# Editing a nanobody against UPF0102 protein FHS65_002294

The target, UPF0102 protein FHS65_002294: MTPTAPDRREGRTRKGRLAHHEGHAAEWTAAVWLMLKGYQILGFRLKTRHGELDILARRGSVLAAVEVKRRATRAAAIEALGPVQHGRLVRAAGAVRKARPGLKGLTLRLDLIALAPGRLPRHIRGLAAETDLDSRYRL

The starting nanobody, numbered sequentially: EVQLVESGGGLVQPGRSLTLSCAASGFTVSDYNMGWYRQAPGKQRELVAAIAPFGTAYADSVKGRFTISRDNAKNSIYLQMNSLRPEDTALYYCAADDDDILKDYWGQGTQVTVSS

In silico complex, binder last:
Amino acid sequence: MTPTAPDRREGRTRKGRLAHHEGHAAEWTAAVWLMLKGYQILGFRLKTRHGELDILARRGSVLAAVEVKRRATRAAAIEALGPVQHGRLVRAAGAVRKARPGLKGLTLRLDLIALAPGRLPRHIRGLAAETDLDSRYRL
Amino acid sequence: EVQLVESGGGLVQPGRSLTLSCAASGFTVSDYNMGWYRQAPGKQRELVAAIAPFGTAYADSVKGRFTISRDNAKNSIYLQMNSLRPEDTALYYCAADDDDILKDYWGQGTQVTVSS
Repeated sequence: MTPTAPDRREGRTRKGRLAHHEGHAAEWTAAVWLMLKGYQILGFRLKTRHGELDILARRGSVLAAVEVKRRATRAAAIEALGPVQHGRLVRAAGAVRKARPGLKGLTLRLDLIALAPGRLPRHIRGLAAETDLDSRYRL
Repeated sequence: EVQLVESGGGLVQPGRSLTLSCAASGFTVSDYNMGWYRQAPGKQRELVAAIAPFGTAYADSVKGRFTISRDNAKNSIYLQMNSLRPEDTALYYCAADDDDILKDYWGQGTQVTVSS
């Protein structure tokens, strides 16, 4: 999934538009990837008192609160989410689930989608609260 | 053990077609996220086409010309490349992504050269 950069083909003022489109393009790319994996997208950029969730998605009994990070490499994108941001995102996702009766029975999971140019998205299911990488693979 | 073996590359004239094949073993292709990548000399490797259990996606530069497909009976994926251009010249790799153990599997690559 290549980021969309229509400005190269159309010859307009590309820099300002590209920066704006890159934010939306990253979330869109992640959402398409999730749908290709069988998730139902429930919402984008969901605002809560604890912060904003990039994507909320569901598959089976799992409610995934998905953070999207885009960096030069997927490894760098994975490392971009720190423990403080993790804690805030967990609280934000919990608030969204609590506010929506149809979601109460679902298992909340905080996920990361790591994007880098020219690579498939990397979907990390179930983020650890700290830098313990072994905990990141449990789900 | 996961293995991916690409084939079907070659030298072709602009405007012609090629079909690349990727035979997989050690997993079922219909259950995995798979894709074709390419790397031209002096450039970074880039995703060309992806296939996942519920659909496909394409790079803008190949959309409408290339088609990724899956044959579950042969446990293989394919890349049909039509209307080839010199800029499609690259080493093409098949890859599979295992999200459960966060591991990529790569083939050795098959060369596609589009030249007069």

All structures and binding outcomes here were computed, and none was measured.

## Design 1: phenylalanine 54 to valine, lysine 103 to tyrosine

In the binder's CDR2, Phe54 lay against target Leu36, Lys37 and Gly38, with a backbone hydrogen bond to Leu36. Lys103 in CDR3 grazed target Arg122. One would expect this variant to bind more weakly than the running best, then the starting nanobody. It gave no reliable pose, and neither edit could be singled out.

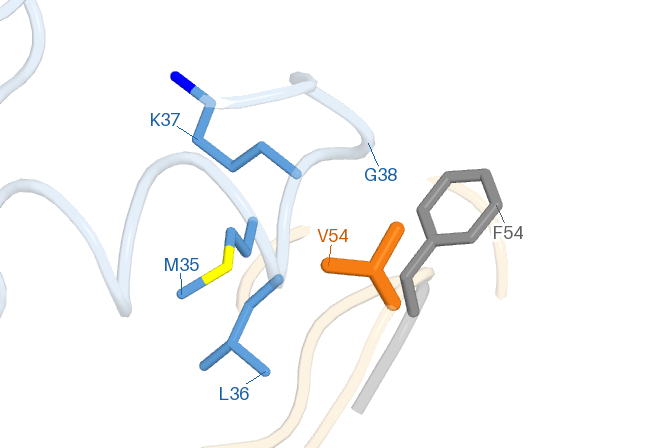
Phenylalanine 54 to valine, overlaid on the earlier pose near target Leu36 and Lys37, with the old side chain gray, the new orange and target residues blue. Dashes in these pictures mark polar contacts in a single prediction; the description keeps to bonds found in a majority of the models.

## Design 2: phenylalanine 54 to methionine

This edit replaced only the ring resting on target Leu36 through Gly38. Carrying methionine, the modelled complex appeared less stable than the running best. Its geometry was uncertain, but a flexible chain may have substituted poorly for a flat ring.

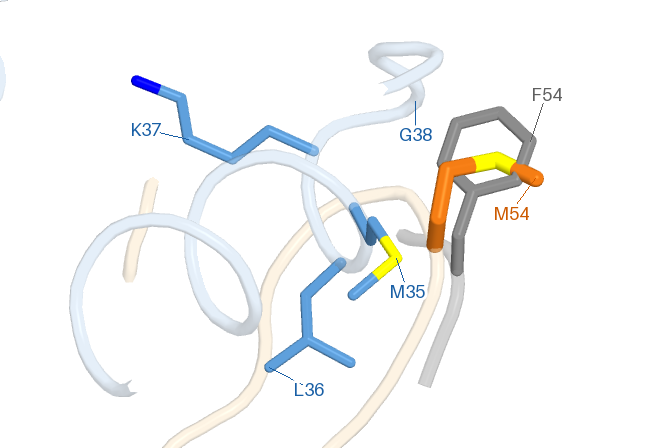
Phenylalanine 54 to methionine, beside target Met35 through Gly38.

## Design 3: lysine 103 to arginine

The binder's Lys103, which brushed target Arg122, was swapped for another positive residue. On this prediction, the edit would make binding weaker. No dependable pose emerged to explain why.

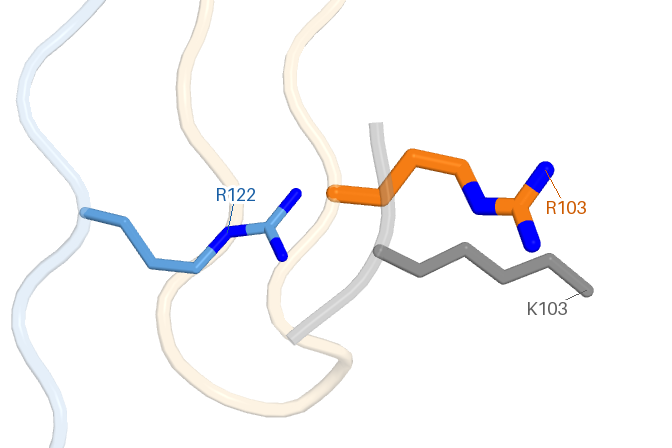
Lysine 103 to arginine, near target Arg122.

## Design 4: threonine 28 to alanine, asparagine 33 to isoleucine

In CDR1, Thr28 had no lasting target contact, while Asn33 rested on target Trp33. The binder bearing both edits outperformed the running best in the prediction and replaced it. Ala28 stayed out of contact, whereas Ile33 touched target Trp33 and Lys37. Hydrophobic packing against the indole and lysine's carbon chain plausibly helped, though this design did not separate the edits.

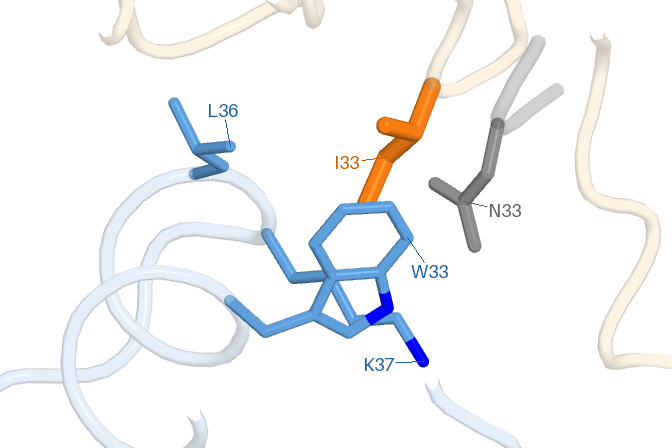
Asparagine 33 to isoleucine, with target Trp33, Leu36 and Lys37.

## Design 5: phenylalanine 54 to glutamate, aspartate 99 to alanine

The binder's Phe54 covered target Leu36 through Gly38, and Asp99 in CDR3 formed salt bridges with target Lys37 and Arg125. After these edits, the predicted affinity was much lower. The pose was unresolved, so lost salt bridges and a charge placed beside leucine were both only possible causes.

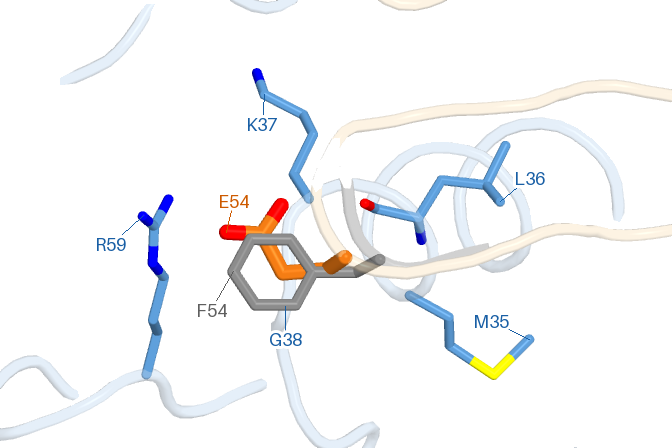
Phenylalanine 54 to glutamate, with target Met35 through Gly38 and Arg59.

## Design 6: proline 53 to alanine

Pro53 in CDR2 made only glancing contact with target Leu36. One would expect the alanine variant to bind more weakly than the running best. Ala53 made the same light contact, so the interface offered no explanation. Proline may have usefully stiffened the loop.

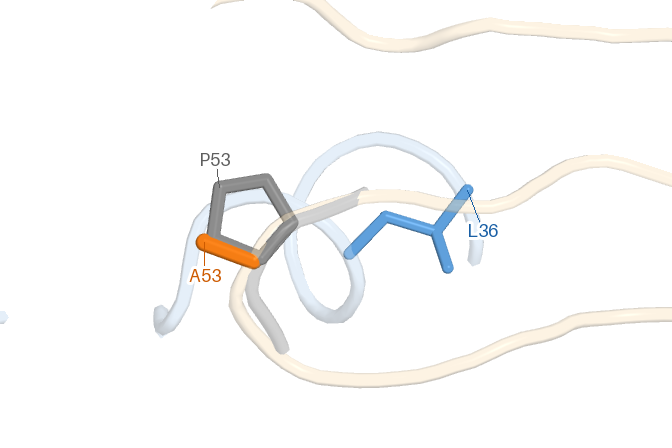
Proline 53 to alanine, near target Leu36.

## Design 7: alanine 57 to leucine, aspartate 99 to glycine

Ala57 in CDR2 skimmed target Val32 and Leu36, while the binder's Asp99 paired with target Lys37 and Arg125. With these edits, the computed complex appeared far less stable than the running best. No trustworthy pose resulted. Leucine may have crowded the target helix, or losing the carboxylate may have released CDR3.

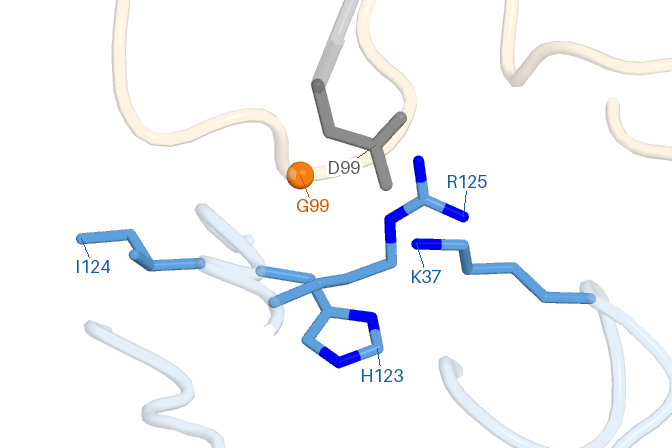
Aspartate 99 to glycine, near target Lys37 and Arg125.

## Design 8: tyrosine 32 to leucine, phenylalanine 54 to alanine

Tyr32 in CDR1 had no consistent partner, and the binder's Phe54 still lay along target Leu36 through Gly38. On this prediction, the pair would make binding stronger, and both edits were carried forward.

Leu32 also lacked a partner. Ala54 sat against target Leu36 and made a backbone hydrogen bond with it, while the binder's Leu102 lost its packing against target Ile124. A small side chain may have let the backbones meet more easily, but the edit at 32 could also have contributed.

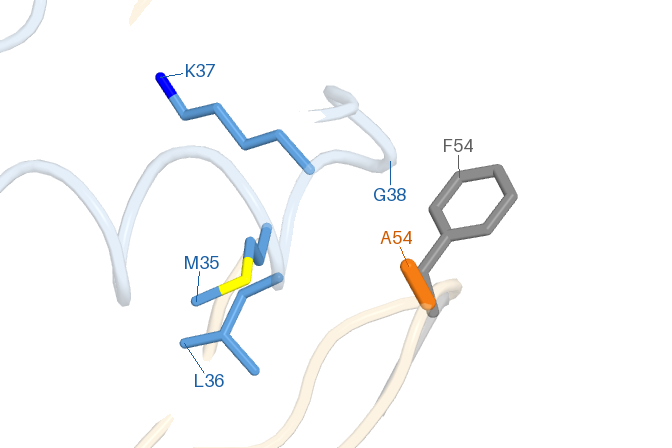
Phenylalanine 54 to alanine, beside target Met35 through Gly38.

## Design 9: alanine 54 to leucine

This edit enlarged the binder's Ala54, which touched and hydrogen-bonded to target Leu36. The leucine variant was predicted to fall far short of the running best and could not be placed reliably. Since phenylalanine had been accommodated earlier, shape probably mattered as well as size.

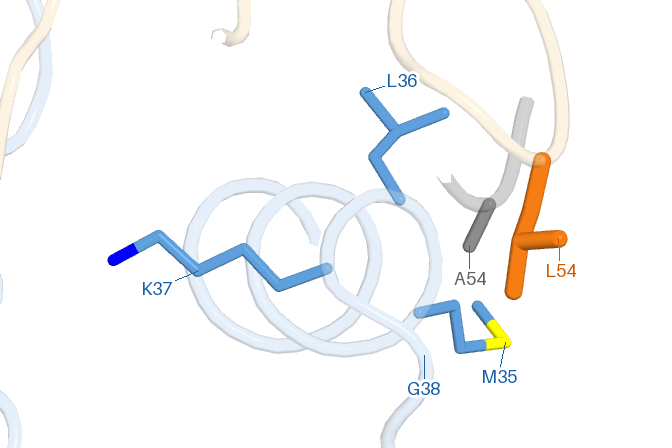
Alanine 54 to leucine, beside target Met35 through Gly38.

## Design 10: aspartate 99 to glutamate, leucine 102 to isoleucine

In CDR3, Asp99 bridged target Lys37 and Arg125, and Leu102 leaned on target Arg122. After both edits, the computed affinity was lower.

Glu99 kept only the Lys37 bridge, while Ile102 still packed against Arg122 and added a backbone hydrogen bond. Elsewhere, binder Arg45 gained packing against target Gly118, and binder Asp97 lost its salt bridge to Arg122. The lost charge pairs may have outweighed the gains.

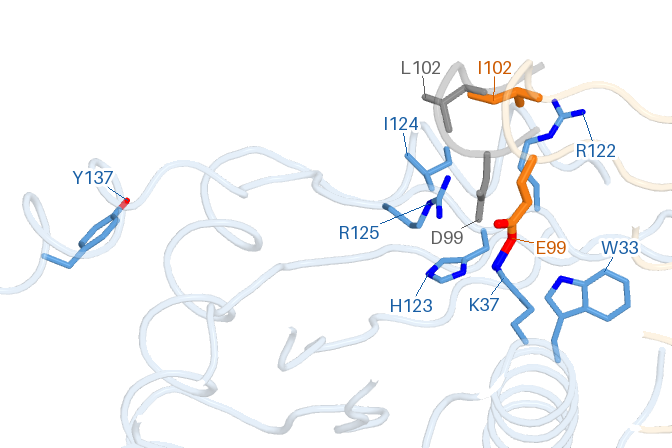
Aspartate 99 to glutamate and leucine 102 to isoleucine, near target Lys37, Arg122 and Arg125.

## Design 11: isoleucine 33 to asparagine

The binder's Ile33, seated against target Trp33 and Lys37, was reverted alone. One would expect this variant to bind much more weakly than the running best.

Asn33 touched only Trp33. Framework Tyr37 gained a hydrogen bond to target Leu120, but binder Ala57 left target Leu36. Framework Arg45 lost its hydrogen bond to target Gly118, along with its like-charge approach to Arg119. Isoleucine's packing seemed to support the wider pose in this background.

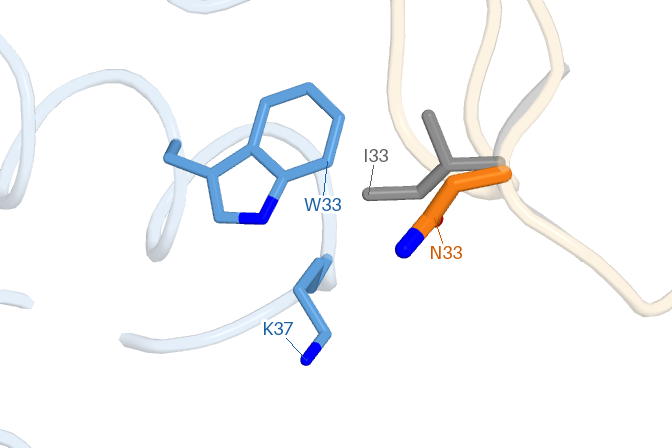
Isoleucine 33 to asparagine, near target Trp33 and Lys37, with the old binder overlaid on the new pose.

## Design 12: isoleucine 33 to asparagine, alanine 57 to phenylalanine

The same reversion beside target Trp33 and Lys37 was combined with enlarging binder Ala57, which now rested on target Leu36. Carrying both, the modelled complex looked far less stable than the running best. There was no convincing pose, and the reversion alone could have accounted for the drop.

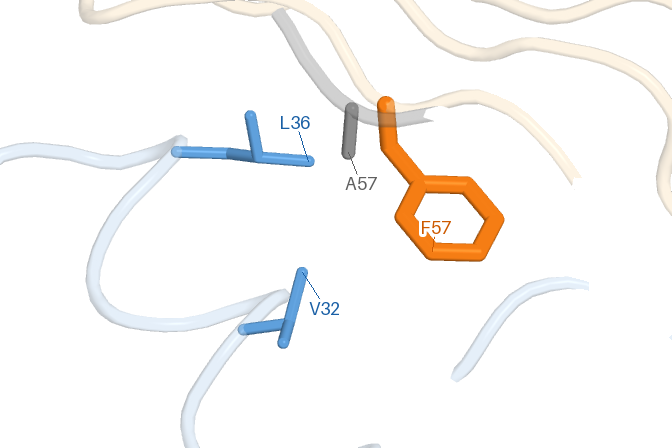
Alanine 57 to phenylalanine, near target Val32 and Leu36.

## Design 13: alanine 52 to glycine

Ala52 in CDR2 pressed against target Leu36. On this prediction, removing its methyl group would make binding stronger, and the variant became the running best.

Gly52 only grazed Leu36, binder Ala54 and Ala57 stopped packing there, and binder Asp97 lost its bridge to target Arg122. These losses did not explain the gain. Perhaps glycine relieved crowding or backbone strain.

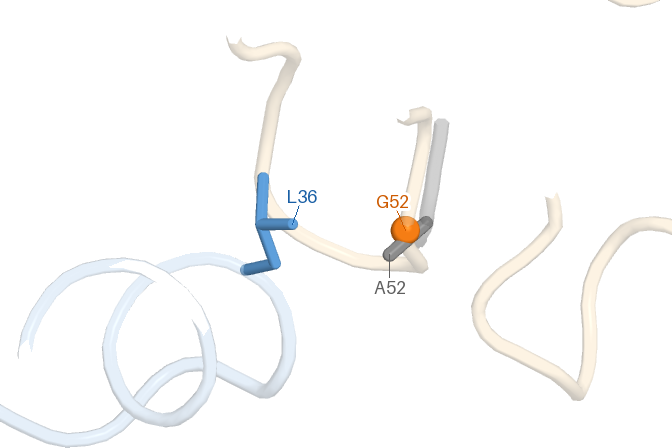
Alanine 52 to glycine, beside target Leu36.

## Design 14: isoleucine 33 to asparagine, isoleucine 101 to threonine

The binder's Ile33 now touched target Trp33, Leu36 and Lys37, while Ile101 in CDR3 had no persistent contact. The binder bearing these edits was predicted to perform about like the running best, which stayed unchanged.

Asn33 kept those partners and hydrogen-bonded to the backbone of target Trp33. Thr101 stayed out of contact, and binder Asp97 regained its bridge to target Arg122. Gly52 may have let asparagine fit better than before, although Thr101 could also have compensated.

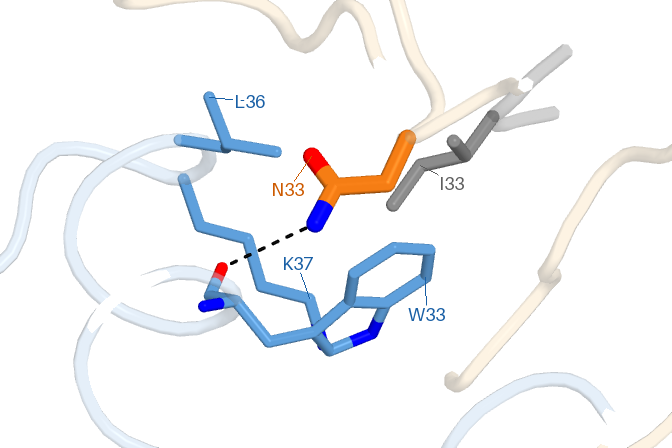
Isoleucine 33 to asparagine, with target Trp33, Leu36 and Lys37.

## Design 15: aspartate 100 to glycine, leucine 102 to aspartate

In CDR3, Asp100 paired with target Arg125. Leu102 lay against target Arg122 and Ile124, with a backbone hydrogen bond to Arg122. After the edits, the predicted affinity was far lower.

Gly100 had no stable contact and Asp102 scarcely reached Arg122, though binder Asp97 gained packing against target Trp33. Losing a salt bridge and nonpolar packing together probably hurt, and the new acid formed no replacement bridge.

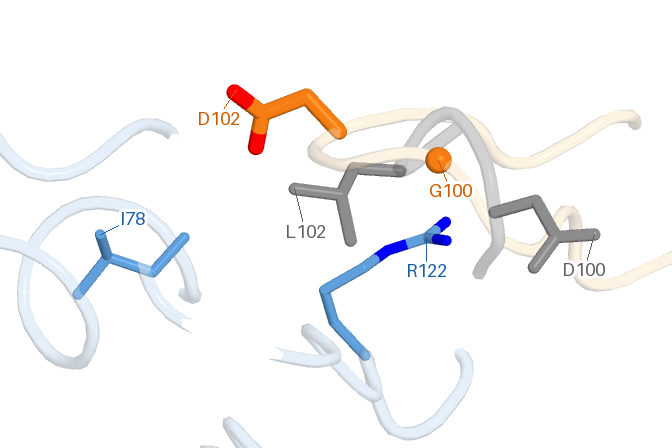
Aspartate 100 to glycine and leucine 102 to aspartate, near target Ile78 and Arg122, with the old binder overlaid on the new pose.

## Design 16: isoleucine 33 to phenylalanine, aspartate 99 to tryptophan

The binder's Ile33 contacted target Trp33, Leu36 and Lys37, and its Asp99 bridged target Lys37 and Arg125. One would expect this doubly aromatic variant to bind far more weakly than the running best. Without a credible pose, crowding and lost charge pairing remained guesses.

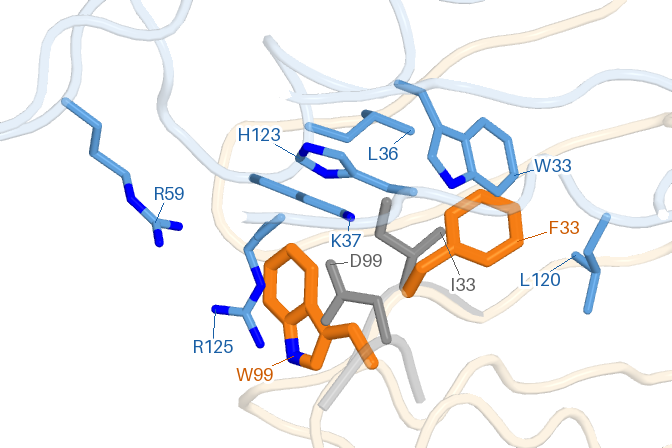
Isoleucine 33 to phenylalanine and aspartate 99 to tryptophan, overlaid on the earlier pose near target Trp33, Lys37 and Arg125.

## The overall best and what the predictions favored

Design 13 was the overall best, with a confidently modelled interface and far better predicted binding than the start. It carried threonine 28 to alanine, tyrosine 32 to leucine, asparagine 33 to isoleucine, alanine 52 to glycine and phenylalanine 54 to alanine.

Its sequence: EVQLVESGGGLVQPGRSLTLSCAASGFAVSDLIMGWYRQAPGKQRELVAAIGPAGTAYADSVKGRFTISRDNAKNSIYLQMNSLRPEDTALYYCAADDDDILKDYWGQGTQVTVSS

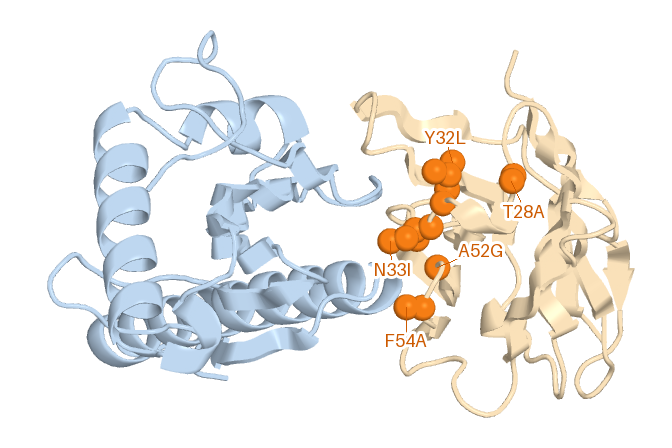
The final complex, with the target pale blue, the binder pale orange and side chains differing from the start as orange spheres.

The predictions favored an acidic CDR3 facing the target's basic residues: Asp99 against Lys37 and Arg125, Asp100 against Arg125, and the unedited Asp104 against Arg74, Arg119 and Arg122. Nonpolar packing came from binder Leu102 on target Arg122 and Ile124, and from the unedited binder residues Tyr37, Ala95 and Trp106 around target Leu120.

Against the target helix bearing Trp33, Leu36 and Lys37, they favored isoleucine at binder position 33 and a compact CDR2 with Gly52, Pro53 and Ala54. Asparagine at 33 kept pace only alongside Gly52 and Thr101.

They disfavored methionine or leucine at binder position 54, alanine at 53 and arginine at 103. Every design replacing Asp99, Asp100 or Leu102 also fared worse, so these looked worth preserving, although each was only changed alongside another edit.